Side-chain changes in a minibinder against Burkholderia immunity protein 10

The target was immunity protein 10 of a polymorphic toxin system from Burkholderia, or possibly one domain of it. The site considered here lay across several beta strands and their neighboring loops.

Target sequence: MDFRFFADVATYTVDDGIHVVGFADRDPPISYVILQRGVEDDEQDQALGHDTYYMEVCENGVAGYGGVESVSWRGEMLNIELAPDAAWAEGLGLVTIVVRATDGLEQVKQGLAAIFSGTPTRLRVD

The starting design was a minibinder of 64 residues: RRRLPYGFYRFFYGGYVEVSEDGKTFYFISKNDKDKEVVIKADSYFEAMRIFLENYEEYKKLLQ

Computed backbone of the complex, before any changes:
């Protein structure tokens, strides 16, 4: 099952010690993806399960921790591949974001790197 | 009431969402004034969020 939208909004912020990357079609959004991860991430936090990223995908109630196999940003196309066994994804396997936003994209790419750092997720950002 | 983790509302609007003990009442709390909130009855966080977005212009004004 695939989900695809055009993002006119793409931002990266660090808010209250949390890396937050978001993509949305507009403000207010109809379609969006939000990725979050705590800035302070160590082995103790990992043992408690608080050290991985969180992903939330639009209004259909699909959100959870972990489960991203790959993130590939090539040109304007951002493809997020979800693991088949990510139960929280409820059969969602691929999210494709056509990033039409033009400002701040280098920061957004940095945010993606921070979110997936040290995880098994394959990250390729042009 | 308990505070929900991060998500769409915190990301776009900087405020907090709390939920009642029975999980059926959601409080979308203003970034600027913790006494300002929008109260939405829904069966889940995502349903409450959908209601918030459907009434966004009205609720945005109430939360400023």
């Amino acid at each position: 099952m695939d989900f695809r939208f055009f993002a006119d909004v793409a931002t990266y912020t660090v808010d209250d010690g949390i890396h937050v990357v978001g993509f949305a079609d507009r403000d207010p959004p109809i379609s969006y993806v939000i990725l979050q991860r705590g800035v302070e991430d160590d082995e103790q936090d990992q043992a408690l399960g608080h050290d991985t990223y969180y992903m939330e995908v639009c209004e259909n109630g699909v959100a959870g921790y972990g489960g991203v196999e790959s993130v590939s940003w090539r040109g304007e196309m951002l493809n997020i591949e979800l693991a088949p066994d990510a139960a929280w994804a409820e059969g969602l396997g691929l999210v494709t974001i056509v990033v039409r936003a033009t400002d701040g994209l280098e920061q957004v790419k940095q945010g993606l790197a921070a979110i997936f750092s040290g995880t098994p997720t394959r990250l390729r950002v042009d | 009431r308990r505070r929900l983790p991060y998500g769409f509302y915190r990301f776009f609007y900087g405020g907090y969402v709390e939920v009642s003990e029975d999980g059926k009442t959601f409080y979308f709390i203003s970034k600027n004034d913790k006494d300002k909130e929008v109260v939405i009855k829904a069966d889940s966080y995502f349903e409450a969020m959908r209601i918030f977005l459907e009434n966004y212009e009205e609720y945005k004004k109430l939360l400023q």

All structures and binding outcomes described here were computed, not measured. Each candidate was made from the best design up to that point, called the reference, and compared with it. The first reference was the starting design, which could not be placed reliably on the target.

1. Following G7F+L53E, the complex showed impaired predicted binding. The binder's flexible loop residue Gly7 gained an aromatic ring, and Leu53 in helix 2 became acidic. Neither design had a dependable pose, so contacts could not explain the decline, and both changes were dropped.

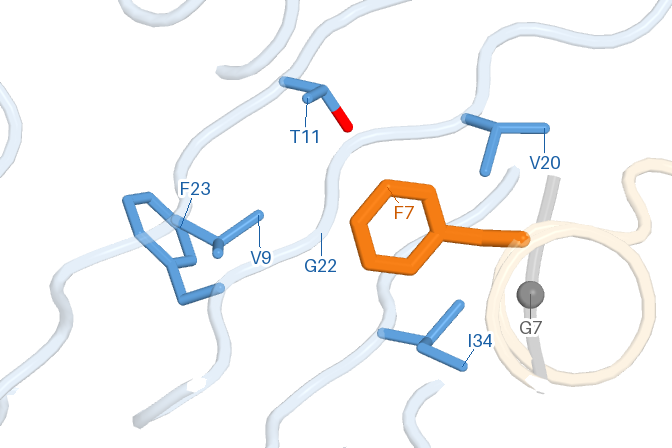
G7F near target Thr11, Val20 and Ile34, with the old binder laid onto the new pose, the old side chain in gray, the new one in orange and target residues in blue. These views use one predicted model apiece and draw its polar contacts as dashes; the text counts only contacts that most of the models share.

2. For Y45H+F46S, the computed verdict was destabilizing for binding. Two adjacent aromatic residues in the binder's helix 2 became smaller and more polar. The loss of nonpolar surface may have mattered, but the placement was too uncertain to tell. The reference stayed.

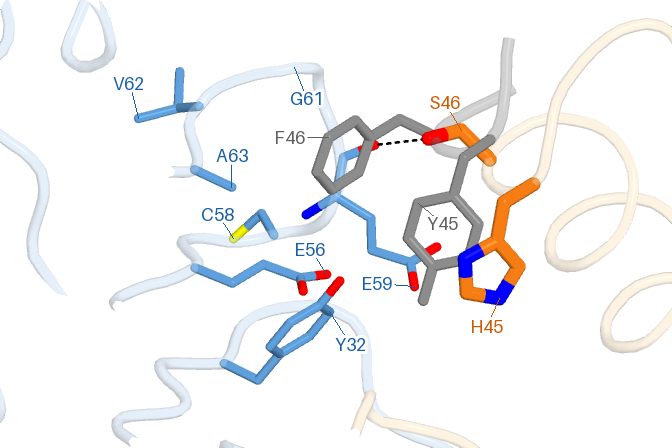
Y45H+F46S, with target Tyr32, Glu56 and Val62.

3. According to the structural model, Y6K+R10S left binding essentially unaffected. The binder gained a positive charge at loop position 6 and lost one at position 10 in helix 1. No trustworthy binding mode emerged, and the pair was not kept.

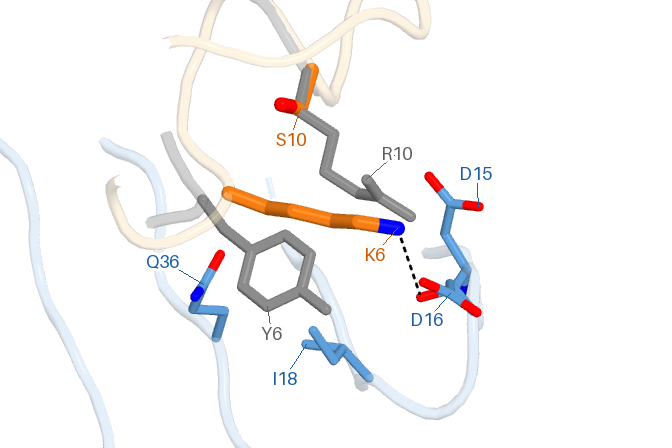
Y6K+R10S, with target Asp15, Asp16, Ile18 and Gln36.

4. The R10K candidate was predicted to be about as able to bind as the reference. Lysine preserved the charge on the binder's helix 1 while replacing a guanidinium group with an amine. Docking remained unresolved, and Arg10 stayed.

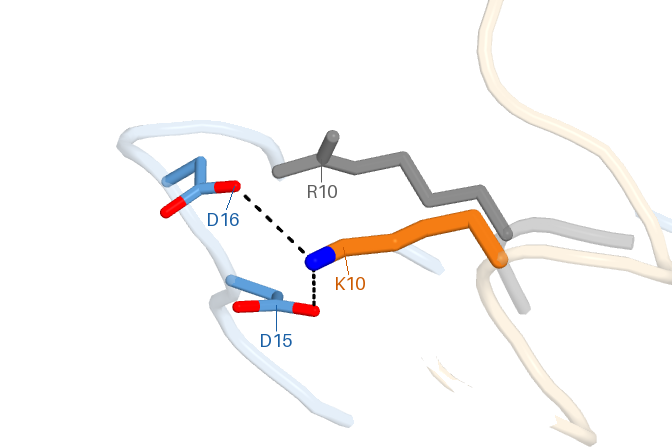
R10K, with target Asp15 and Asp16.

5. After F46H+Y56M, modelled binding was weaker. In the binder's helix 2, a phenyl ring became a polar imidazole and a tyrosine became a flexible methionine. Neither change could be singled out, and there were no reliable contacts to consult. Both were discarded.

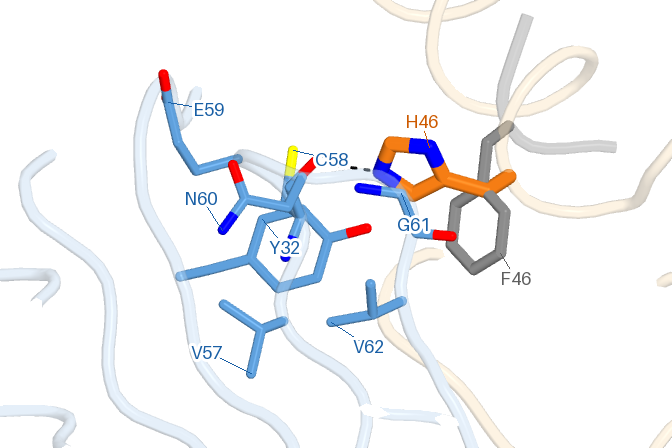
F46H, with target Tyr32 and the stretch from Val57 to Val62.

6. The change G7H was judged roughly neutral for predicted binding. Histidine added bulk and hydrogen-bonding groups to the binder's loop, yet the binder still had no settled position on the target. Gly7 was retained.

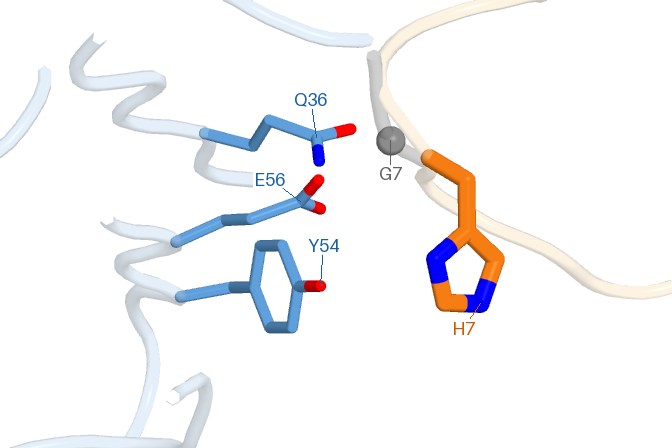
G7H, with target Gln36, Tyr54 and Glu56.

7. In the model, R50M made little difference to binding. It removed a positive charge from the binder's helix 2 while keeping a long side chain. Neither residue could be assigned target partners with confidence, and the reference stood.

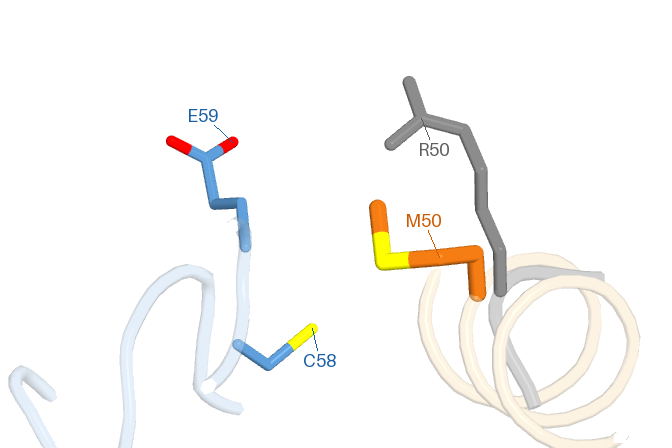
R50M, with target Cys58 and Glu59.

8. F11Y was expected to leave the binder about equally able to bind. Adding a hydroxyl to this ring in helix 1 offered a possible hydrogen bond, but the interface stayed ill defined. The change was not carried forward.

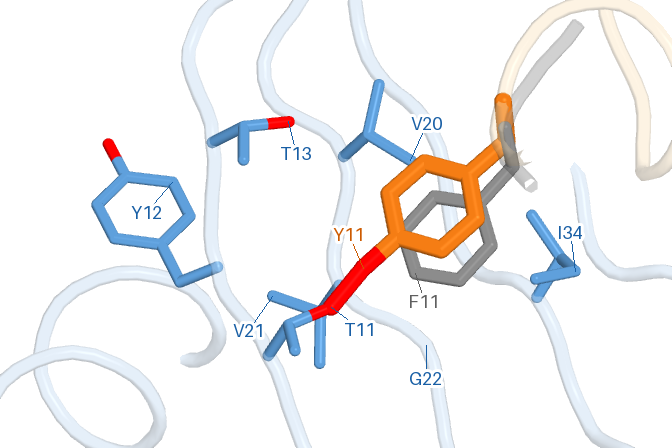
F11Y, with target Thr11, Val20, Gly22 and Ile34.

9. Following F46H+Y56H, predicted binding fell, and the pair was rejected. Two aromatic residues in the binder's helix 2 became histidines. As in candidates 2 and 5, a more polar residue at position 46 accompanied a decline. This suggested a preference for nonpolar chemistry there, although each case included a second change and lacked a credible pose.

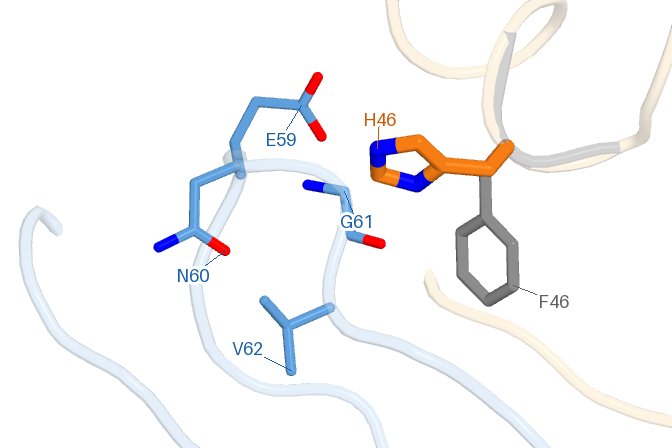
F46H, with the old binder laid onto the new pose beside target Glu59, Asn60, Gly61 and Val62.

10. For R10S+F11S, the computed verdict was approximately neutral. Two large side chains in the binder's helix 1 shrank to serines, and the reference was left as it was. With neither design reliably docked, this tolerance said little about what the positions could contribute.

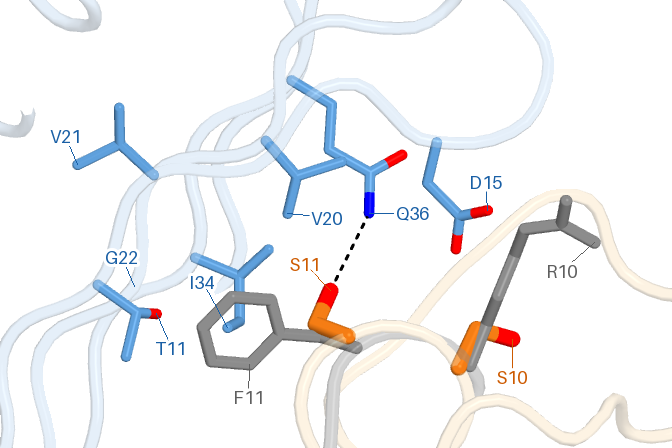
R10S+F11S, with target Thr11, Asp15, Val20 and Ile34.

11. According to the structural model, F11W greatly increased binding. Where Phe11 in helix 1 had no assignable partners, the binder's Trp11 lay against target Val20, Gly22, Phe23, Ala24 and Ile34 and formed a hydrogen bond to target Thr11. Small residues such as glycine and alanine can leave room on a sheet for a broad ring. The indole probably covered that space while offering its NH to the threonine, a combination of size and geometry that phenylalanine, tyrosine and serine lacked. This candidate became the reference.

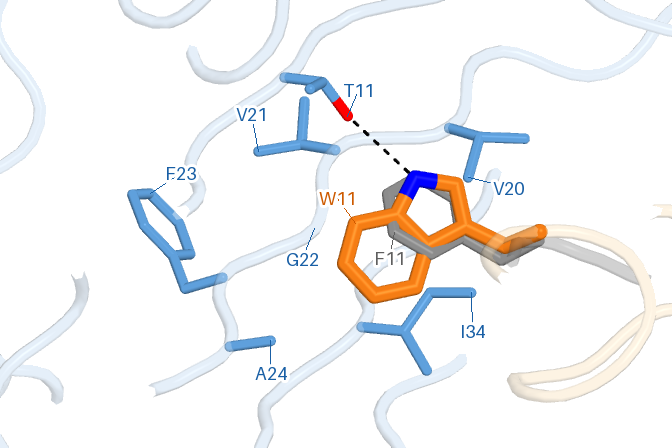
F11W, with target Thr11, Val20, Gly22, Ala24 and Ile34.

12. The F8W+W11T candidate was predicted to be far less able to bind. In the binder's helix 1, Trp8 rested on target Pro29 and Tyr32, as Phe8 had. Threonine at binder position 11 still touched target Val20 and Ile34, but lost Gly22, Phe23, Ala24 and the hydrogen bond to Thr11. Elsewhere, binder Tyr6 let go of target Asp15, binder Phe12 traded target Asp27 for Gly22 and Ile34, and binder Met49 settled against target Tyr32. Removing the indole was the likelier cause, though the pairing left that unproven. Neither change was kept.

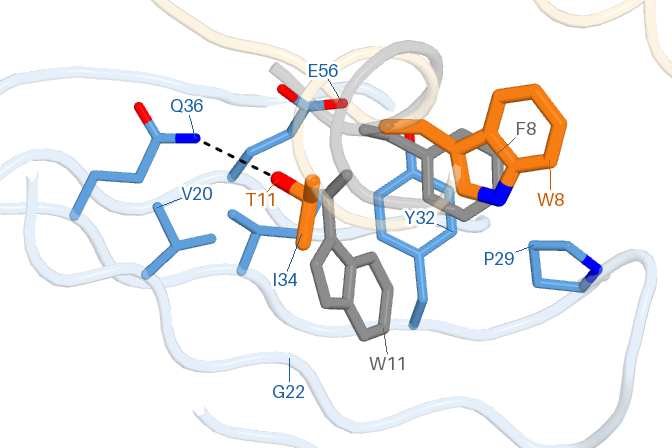
F8W+W11T, with target Val20, Gly22, Pro29, Tyr32 and Ile34.

13. After R10K+Y13F, modelled binding was severely impaired. In the binder's helix 1, Arg10 had only grazed target Asp15 and Asp16, and Lys10 brushed Asp15 alone. Binder Tyr13 had formed a hydrogen bond to target Asp27, whereas Phe13, lacking the hydroxyl, found no lasting contact. Binder Tyr6 also lost its hydrogen bond to target Asp15, and binder Phe12 left target Val9 and Ala24. The missing hydroxyl was a plausible cause, but R10K had been neutral only in a design with no defined interface, so it could not be cleared. The reference was retained.

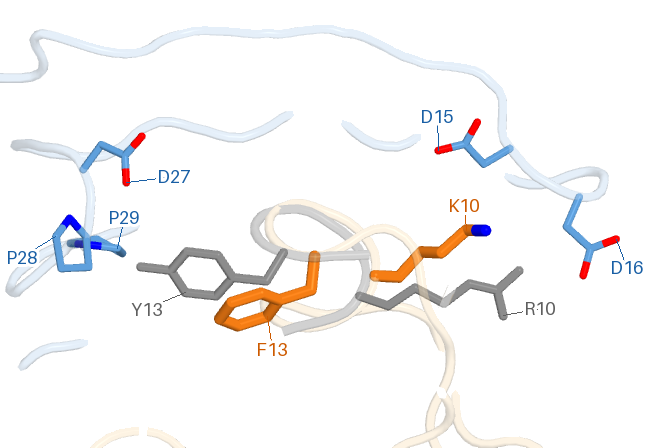
R10K+Y13F, with target Asp15, Asp16 and Asp27.

14. The change F46K was judged strongly destabilizing for predicted binding. In the binder's helix 2, Phe46 had covered target Glu56, Gly61, Val62 and Ala63. Lysine instead lay against target Asn60 and Gly61 and formed a salt bridge with Glu90. Binder Phe12 lost target Val9, and binder Tyr13 lost its hydrogen bond to target Asp27. The new charge pair apparently could not repay the lost packing and the disturbance in helix 1, and lysine was not adopted.

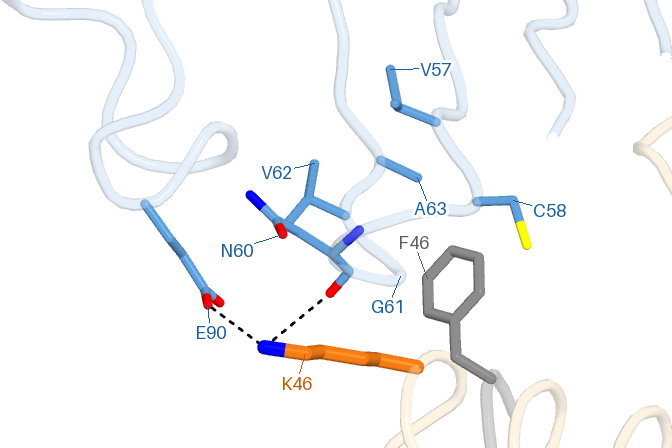
F46K, with target Asn60, Gly61, Val62, Ala63 and Glu90.

15. In the model, F46M+M49I increased binding by a large margin. In the binder's helix 2, Met46 kept the target partners of Phe46, namely Glu56, Gly61, Val62 and Ala63. Binder Ile49 packed against target Tyr32, which Met49 had scarcely reached, and binder Leu53 moved from target Pro29 onto the same ring. Branched isoleucine may have given the tyrosine a firmer surface, while flexible methionine may have let the helix settle. Neither change was tested alone, and both passed into the new reference.

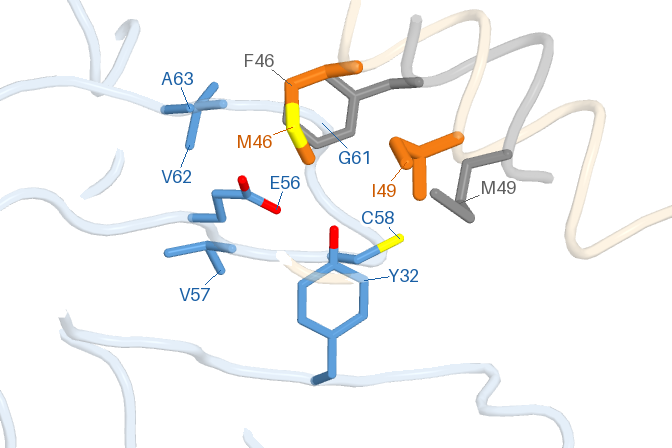
F46M+M49I, with target Tyr32, Glu56, Gly61, Val62 and Ala63.

16. M46I was expected to leave the binder much less able to bind. Isoleucine in helix 2 kept target Glu56 and Gly61 but lost Val62 and Ala63, and binder Leu53 came away from target Tyr32. Being nonpolar was evidently insufficient. Shorter and branched near the backbone, isoleucine probably lacked the reach shared by methionine and phenylalanine. Met46 stayed.

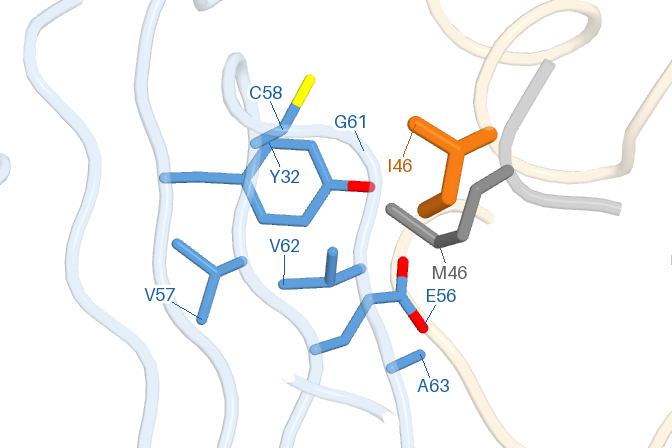
M46I, with target Tyr32, Glu56, Gly61, Val62 and Ala63.

The best design overall was candidate 15, carrying F11W+F46M+M49I. It had a confidently modelled interface and far better predicted binding than the start.

Final sequence: RRRLPYGFYRWFYGGYVEVSEDGKTFYFISKNDKDKEVVIKADSYMEAIRIFLENYEEYKKLLQ

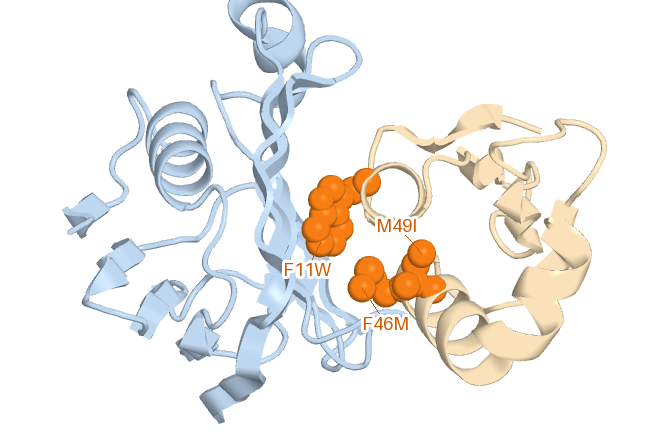
The whole final complex, with the target in pale blue, the binder in pale orange and the side chains from F11W+F46M+M49I as orange spheres.

The predictions favored a tryptophan at binder position 11, spread over the target's strands around Gly22 and hydrogen-bonded to target Thr11. Aromatic neighbors extended that patch, with binder Phe8 on target Pro29 and Tyr32, and binder Phe12 on target Val9, Ala24, Asp27 and Pro29. In helix 2, the preferred combination was a long nonpolar Met46, reaching target Val62 and Ala63, with aliphatic Ile49 and Leu53 against target Tyr32. Binder Tyr56 added a ring against target Pro28.

The favored design also supplied polar partners for the target's acids. Binder Tyr6, Tyr13 and Tyr45 formed hydrogen bonds to target Asp15, Asp27 and Glu56, respectively, and binder Arg10 made a salt bridge with Asp15. The predictions argued against lysine or isoleucine at binder position 46. Less directly, because the evidence came from paired changes, they also discouraged serine or histidine there, a small residue in place of Trp11, and removal of the Tyr13 hydroxyl.